# Shaping a nanobody against an archaeal winged helix domain

A histidine on one helix of the DprA winged helix domain-containing protein from a Thermoprotei archaeon offers a binder two things: nitrogens for hydrogen bonds and a flat ring to lean on. We begin with a 121-residue nanobody modelled over that helix and compare each variant with the current lead, the best design so far. Every structure and binding effect described here is predicted by computation, not measured.

Target sequence: MIDPLKLLNTLHSLSAVDEARAVSLNQLSRILGVDPRELEEPLHILHAMEYVIIKGTRVYLSELGILKISSTFC

Starting nanobody: QVQLVESGGGLVQAGGSLRLSCAASGFTFSNHNMRWYRQAPGKEREWVAAIIRNNGGTYYADSVKGRFTISRDNAKNTVYLQMNSLKPEDTAVYYCNVSEFRGLSFDPEYWGQGTQVTVSA

A model of the two together, with the target as the first chain:
């Protein structure tokens, strides 16, 4: 299982910060070098915490997710 | 059809405790993440806590960590929020939430009607 924080950071580095810049799960799996099934549990965690918004198979950071990354880097 | 019914709210003095319940039906409860939110008058709805399916853990907003505990009983299709050391700023309508989840696709979200929690000084 990919660390949920690593996934959150990856979305931030891809500038996936709104619906127009949402990335697909296939793109995430290729970038992270993992099977898409390994993204399932970390995405459940991030979605449950409201750090990401998921529409279909595309995902982007919520405002809370962006704030979480900012506080983590400090 | 999905239904979420919150209960257990009420009036309590600061420092007190309440236990909220959310009875769920219309979906496979054990395979879904459940969340609690709250909304104080004049404020935006705020995420409070989440419990992940399949014993995947519990997560809390910083404002409630150490005071609130989320749990679930899959046999009763019920999620709970144990609220301890309550403060006046915890006063809000508390909502239970679930998203329908199929693999890596989420749609739609479902909300209960809420239960009022009032914490007096």

Numbering runs sequentially along each chain and follows no antibody scheme.

## The helix around His44

The histidine is target His44. Initially it forms hydrogen bonds with the binder's Asn33 in CDR1 and Arg53 in CDR2, while Phe101 and Phe106 in CDR3 rest against it. Further along the helix, target Ile45, Ala48 and Met49 form a nonpolar strip.

With N33V and Y59W, predicted binding deteriorates versus the starting design. Binder Asn33 had bonded to target His44, and Tyr59 in CDR2 had covered target Ile45 and Met49. A valine side chain cannot make that bond, and tryptophan needs more room, but the variant cannot be placed reliably and neither change can be singled out.

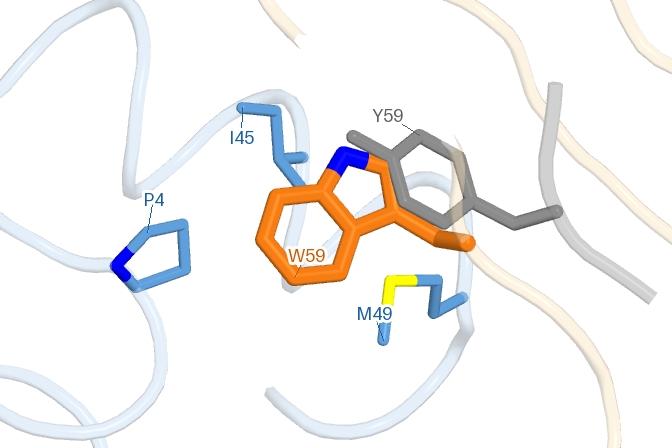
Y59W near target Pro4, Ile45 and Met49, with the old side chain gray, the new one orange and target residues blue. Dashes in these pictures mark polar contacts in a single prediction; the text counts only contacts that most of the models share.

Benchmarked against the starting design, the variant with R35F, I52L, F101W and P108E ranks far higher for predicted binding. Phe35 in CDR1 gives up arginine's hydrogen bond to the backbone of target His47 but stays on Ala48, a plausible partner for an uncharged ring. Leu52 in CDR2 keeps the contact with target Ile45, and the larger Trp101 reaches target Glu41 as well as Glu40 and His44. Position 108 in CDR3 makes no lasting contact before or after.

The nanobody also shifts: its Asn33 trades target His44 for Glu41, and framework Tyr37 trades target Glu50 for the backbone of Ala48. The credit cannot be divided, and all four changes enter the current lead.

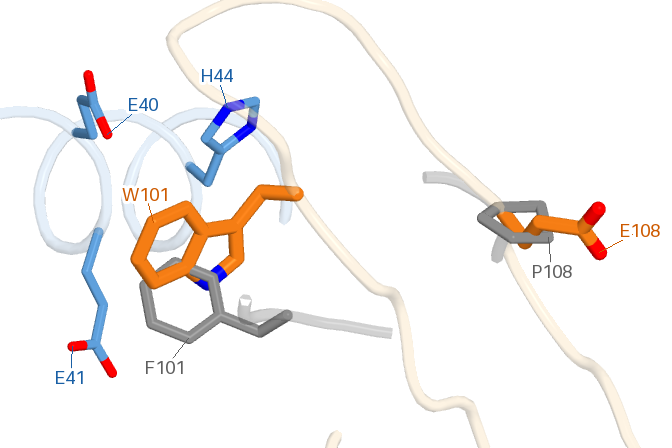
F101W and P108E with target Glu40, Glu41 and His44, the old binder overlaid on the new pose.

One would expect the variant with S105T and E109V, both in CDR3, to bind more tightly than the current lead. Ser105 only grazed target His44, whereas threonine, with its extra methyl group, settles against target Gly56. Position 109 has no stable contact either way. The new packing may explain the gain, though the changes are not tested apart. Both are kept.

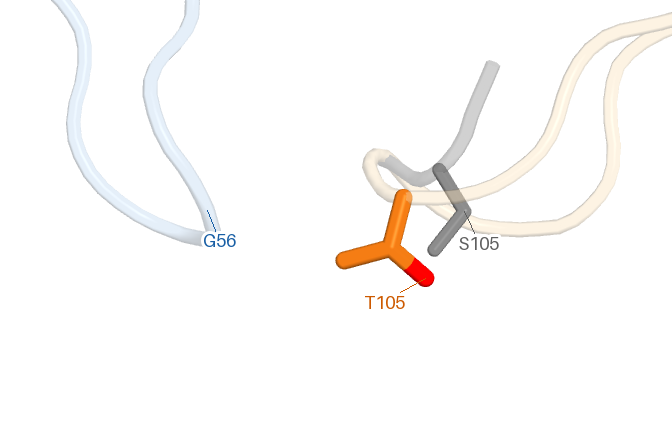
S105T beside target Gly56.

With L52E, predicted binding deteriorates sharply versus the current lead. Binder Leu52 had rested on target Ile45, and the glutamate variant finds no dependable pose. A likely reason is the cost of stripping water from a charge to set it against hydrocarbon.

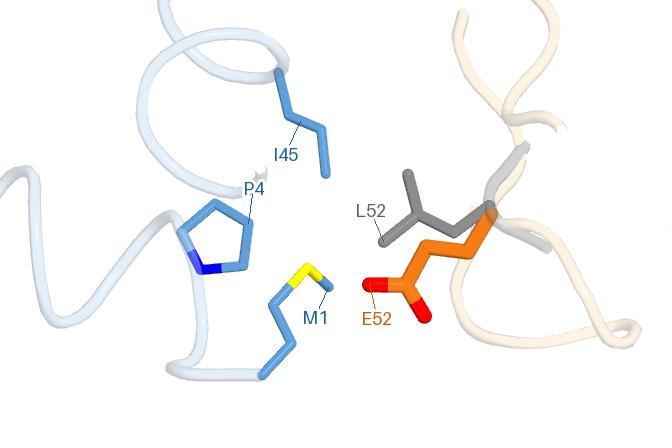
L52E overlaid on the earlier pose, near target Met1, Pro4 and Ile45.

## The CDR3 tip and its partner loops

The G103H variant ranks below the current lead for predicted binding. The backbone of binder Gly103 had hydrogen-bonded to target His44, while histidine merely brushes target Glu40. Binder Ser99 picks up a bond to His44, apparently without compensating. Glycine may allow a loop shape that a larger residue disfavors.

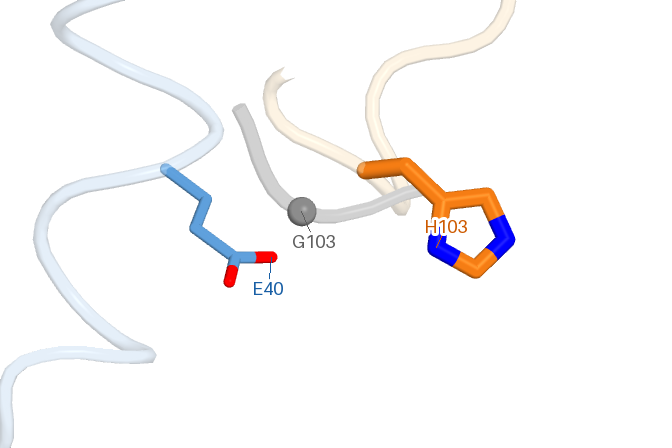
G103H beside target Glu40.

One would expect L104T to bind far more weakly than the current lead. Binder Leu104 nestles among target Leu25, Leu43, Ile54 and Thr57, a largely hydrophobic pocket. The shorter, more polar threonine only skims target Gly56, and the bond from binder Gly103 to His44 disappears too. This single change suggests that leucine both fills the pocket and steadies the loop.

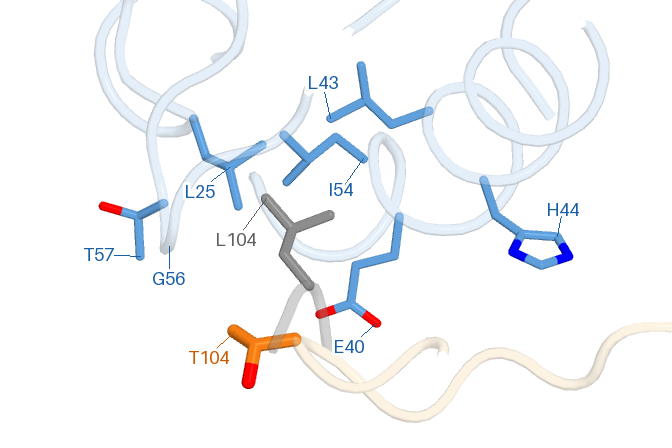
L104T amid target Leu25, Leu43, His44, Ile54, Gly56 and Thr57.

With F35R and L104G, computed binding falls far below that of the current lead. Binder Phe35 had covered target Ala48 and Leu104 had filled the pocket, and now no convincing pose emerges. Glycine has no side chain to offer the pocket, although the charge restored at position 35 may also contribute.

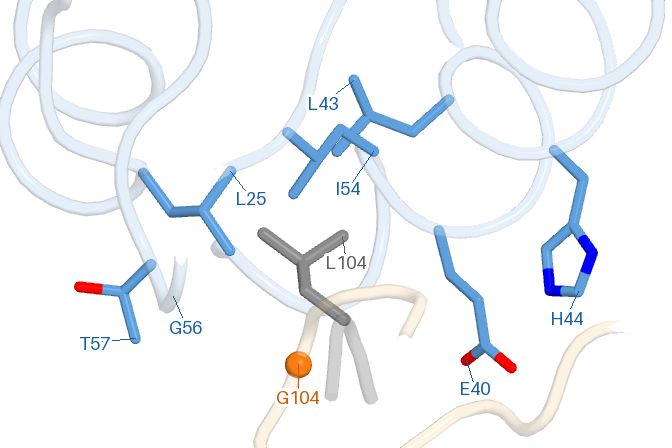
L104G amid target Leu25, Leu43, Ile54 and Thr57.

Set against the current lead, the variant with L52Y and L104H ranks far lower for predicted binding. The leucines that met target Ile45 and the pocket both become rigid rings with polar atoms. These may fit nonpolar surfaces less well, but the pose is too uncertain to show new contacts.

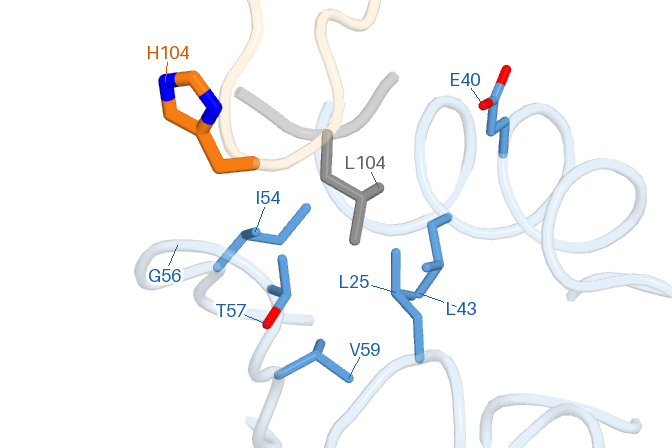
L104H amid target Leu25, Leu43, Ile54, Thr57 and Val59.

The N33L variant is expected to bind much more weakly than the current lead. Binder Asn33 had hydrogen-bonded to target Glu41 while touching Ile45. Leucine touches both but cannot make the bond, and framework Trp47 also loses its hold on target Glu50 and Tyr51. A small polar side chain here may help align the whole binding face.

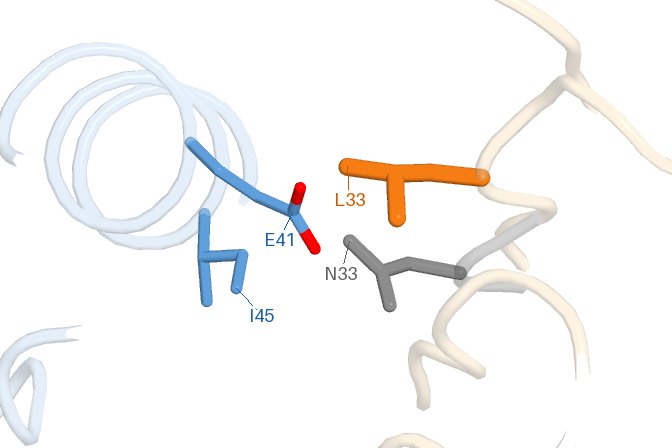
N33L beside target Glu41 and Ile45.

With L52Q, W101V, L104I and D107E, predicted binding drops steeply from the current lead. Glutamine puts a polar group where leucine met target Ile45, valine removes the ring that spanned target Glu40, Glu41 and His44, and isoleucine reshapes the side chain in the pocket. Binder Asp107 had only grazed His44. With no trustworthy pose, the loss cannot be apportioned.

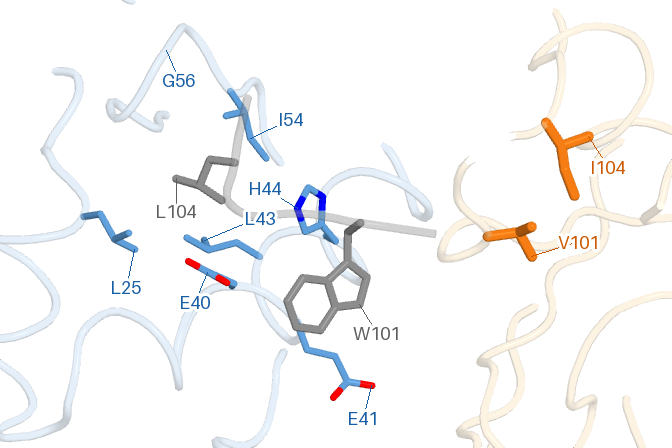
L104I and W101V overlaid on the earlier pose, near target Leu25, Glu40, Glu41, Leu43, His44 and Ile54.

## The flanks of CDR3

Benchmarked against the current lead, F106L ranks far higher for predicted binding. Binder Phe106, though in contact in the starting design, has no steady partner by this stage, and leucine only brushes target His47. The larger difference is at binder Trp101, which leaves target Glu41 and gains His47 and Ile54, while Asn33 slips off target Ile45. The smaller residue probably helps indirectly, by making room for the tryptophan. F106L joins the current lead.

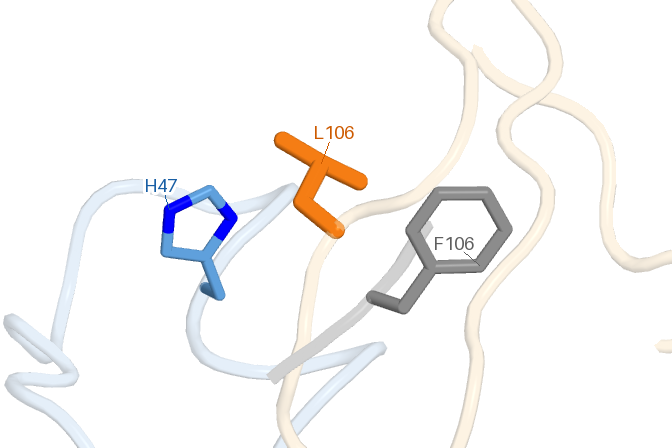
F106L beside target His47.

One would expect the variant with W101T and G103H to bind far more weakly than this new lead. Binder Trp101 had lain across target His44, His47 and Ile54, whereas threonine reaches only Glu41. His103 trades glycine's backbone bond for glancing contacts with target Glu40 and His44, and binder Tyr59 loses target Pro4. G103H was already unfavorable alone, and losing the broad ring plausibly adds to the cost.

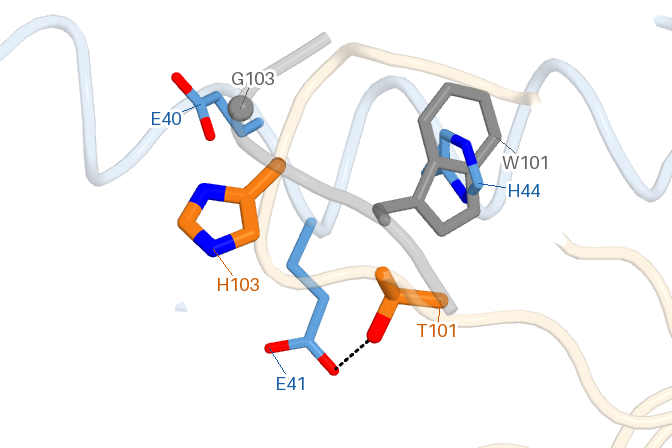
W101T and G103H with target Glu40, Glu41 and His44, the old binder overlaid on the new pose.

## CDR1 and CDR2 along the nonpolar strip

With F35R, L52A, S99A and E108P, predicted binding deteriorates greatly versus the current lead, and no pose is reliable. Binder Phe35 and Leu52 had covered target Ala48 and Ile45, so adding charge to one and trimming the other could undo that packing. Ser99 and Glu108 had no persistent contacts but might influence the shape of CDR3.

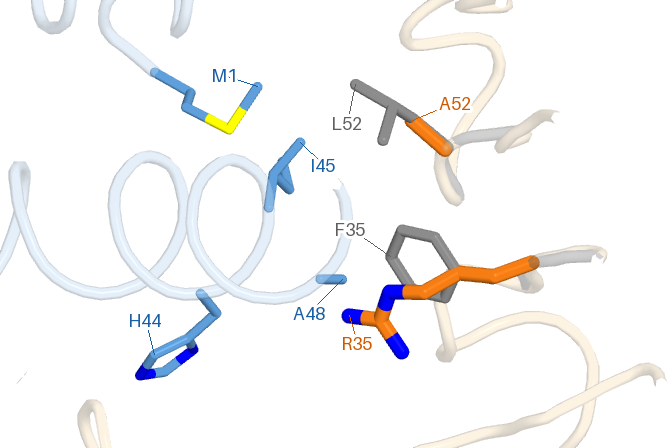
F35R and L52A overlaid on the earlier pose, near target Met1, His44, Ile45 and Ala48.

The variant with L52P and Y59W ranks lower than the current lead for computed binding. Position 52 moves from target Ile45 to Met1. Binder Tyr59 had touched target Pro4, Leu5 and Met49, and tryptophan exchanges Leu5 for Met1 and Ile45. Meanwhile, hydrogen bonds vanish between binder Asn33 and target Glu41, and between the binder's Trp47 backbone and target Glu50. The new packing seems not to repay those losses.

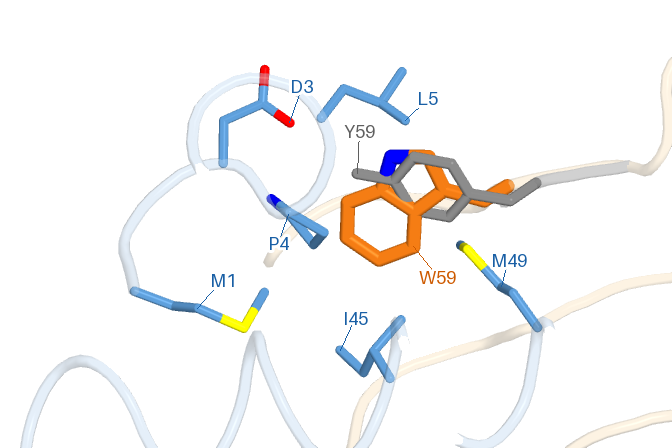
Y59W among target Met1, Pro4, Leu5, Ile45 and Met49.

One would expect N33H with F35W to bind much more weakly than the current lead. His33 retains the hydrogen bond to target Glu41 and now presses against Glu41 and Ile45, while Trp35 keeps target Ala48 and adds Ile45. Binder Tyr59 loses target Leu5, but the contacts do not explain so large a drop. Crowding by two bigger rings is one possibility.

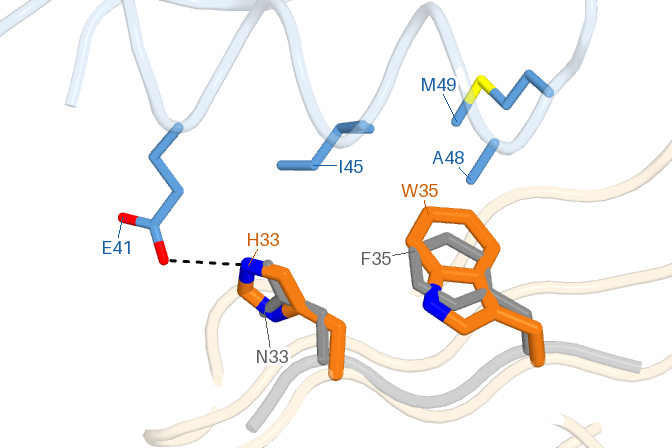
N33H and F35W facing target Glu41, Ile45, Ala48 and Met49.

With F35R, L52I, T105S and L106F, all returns to starting residues, predicted binding falls far behind the current lead. Arg35 hydrogen-bonds to target His47 and still touches Ala48, Ile52 stays on target Ile45, Ser105 skims target Gly56, and Phe106 takes up target His47 and Ile54. The nanobody shifts, returning Asn33 to target His44 and Tyr37 to target Glu50. Trp101 is still present, so it appears unable to hold the newer arrangement alone.

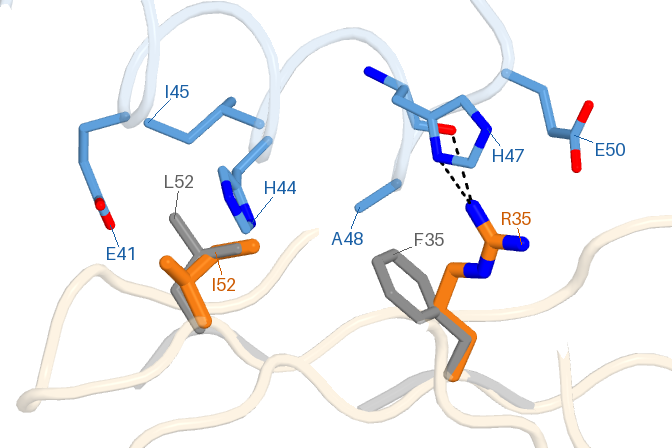
F35R and L52I with target Glu41, His44, Ile45, His47, Ala48 and Glu50, the old binder overlaid on the new pose.

Compared with the current lead, the variant with N31S, F35R, N54G and T58A ranks far lower for predicted binding. Position 35 leaves target Ala48, its arginine forming a salt bridge with Glu41 and a hydrogen bond with His44. The pose moves, and binder Tyr37 and Trp47 lose their bonds to target Ala48 and Glu50. Positions 31, 54 and 58 make no sustained contact before or after, so arginine is the likeliest cause, though it is not isolated. An attractive new salt bridge can come at the expense of contacts elsewhere.

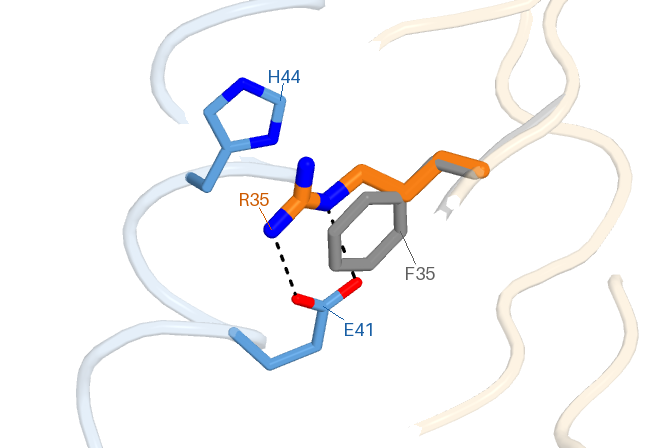
F35R with target Glu41 and His44, the old binder overlaid on the new pose.

## The whole interface

The best design overall carries R35F, I52L, F101W, S105T, F106L, P108E and E109V. It is predicted to bind far better than the start, with a confidently modelled interface.

Final nanobody: QVQLVESGGGLVQAGGSLRLSCAASGFTFSNHNMFWYRQAPGKEREWVAAILRNNGGTYYADSVKGRFTISRDNAKNTVYLQMNSLKPEDTAVYYCNVSEWRGLTLDEVYWGQGTQVTVSA

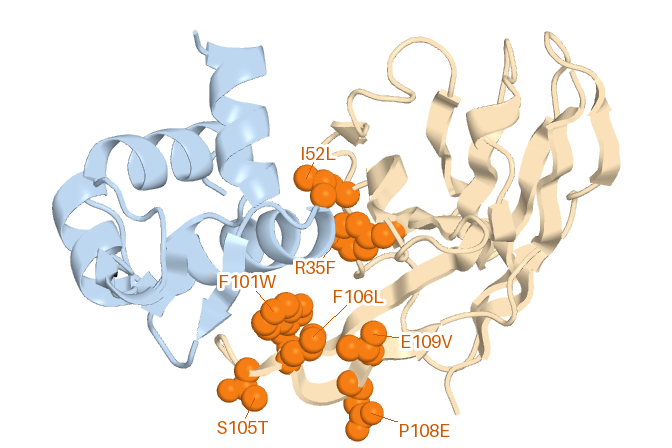
The final complex, with the target pale blue, the binder pale orange and side chains that differ from the start as orange spheres.

In CDR3, the predictions favor Leu104 in the pocket of target Leu25, Leu43, Ile54 and Thr57, Gly103 bonding through its backbone to target His44, and a broad Trp101 across target His44, His47 and Ile54. Leucine is preferred to phenylalanine at binder position 106.

Along the helix, they favor a small hydrogen-bonding Asn33 opposite target Glu41, with nonpolar Leu52 and Phe35 on target Ile45 and Ala48. Support for Phe35 and Trp101 comes only from combined changes. Around this core, binder Tyr37 bonds to the backbone of target Ala48, Trp47 covers target Ala48 through Tyr51, and Tyr59 rests on target Pro4, Leu5 and Met49. Binder Arg53 and Asp62 form salt bridges with target Glu41 and Lys68, respectively.

The predictions disfavor glutamate at binder position 52, leucine at 33, histidine at 103 and a short polar residue at 104, and every combination that restores Arg35 fares poorly. They reward close nonpolar fit with the surrounding hydrogen bonds intact more than added bulk or extra contacts.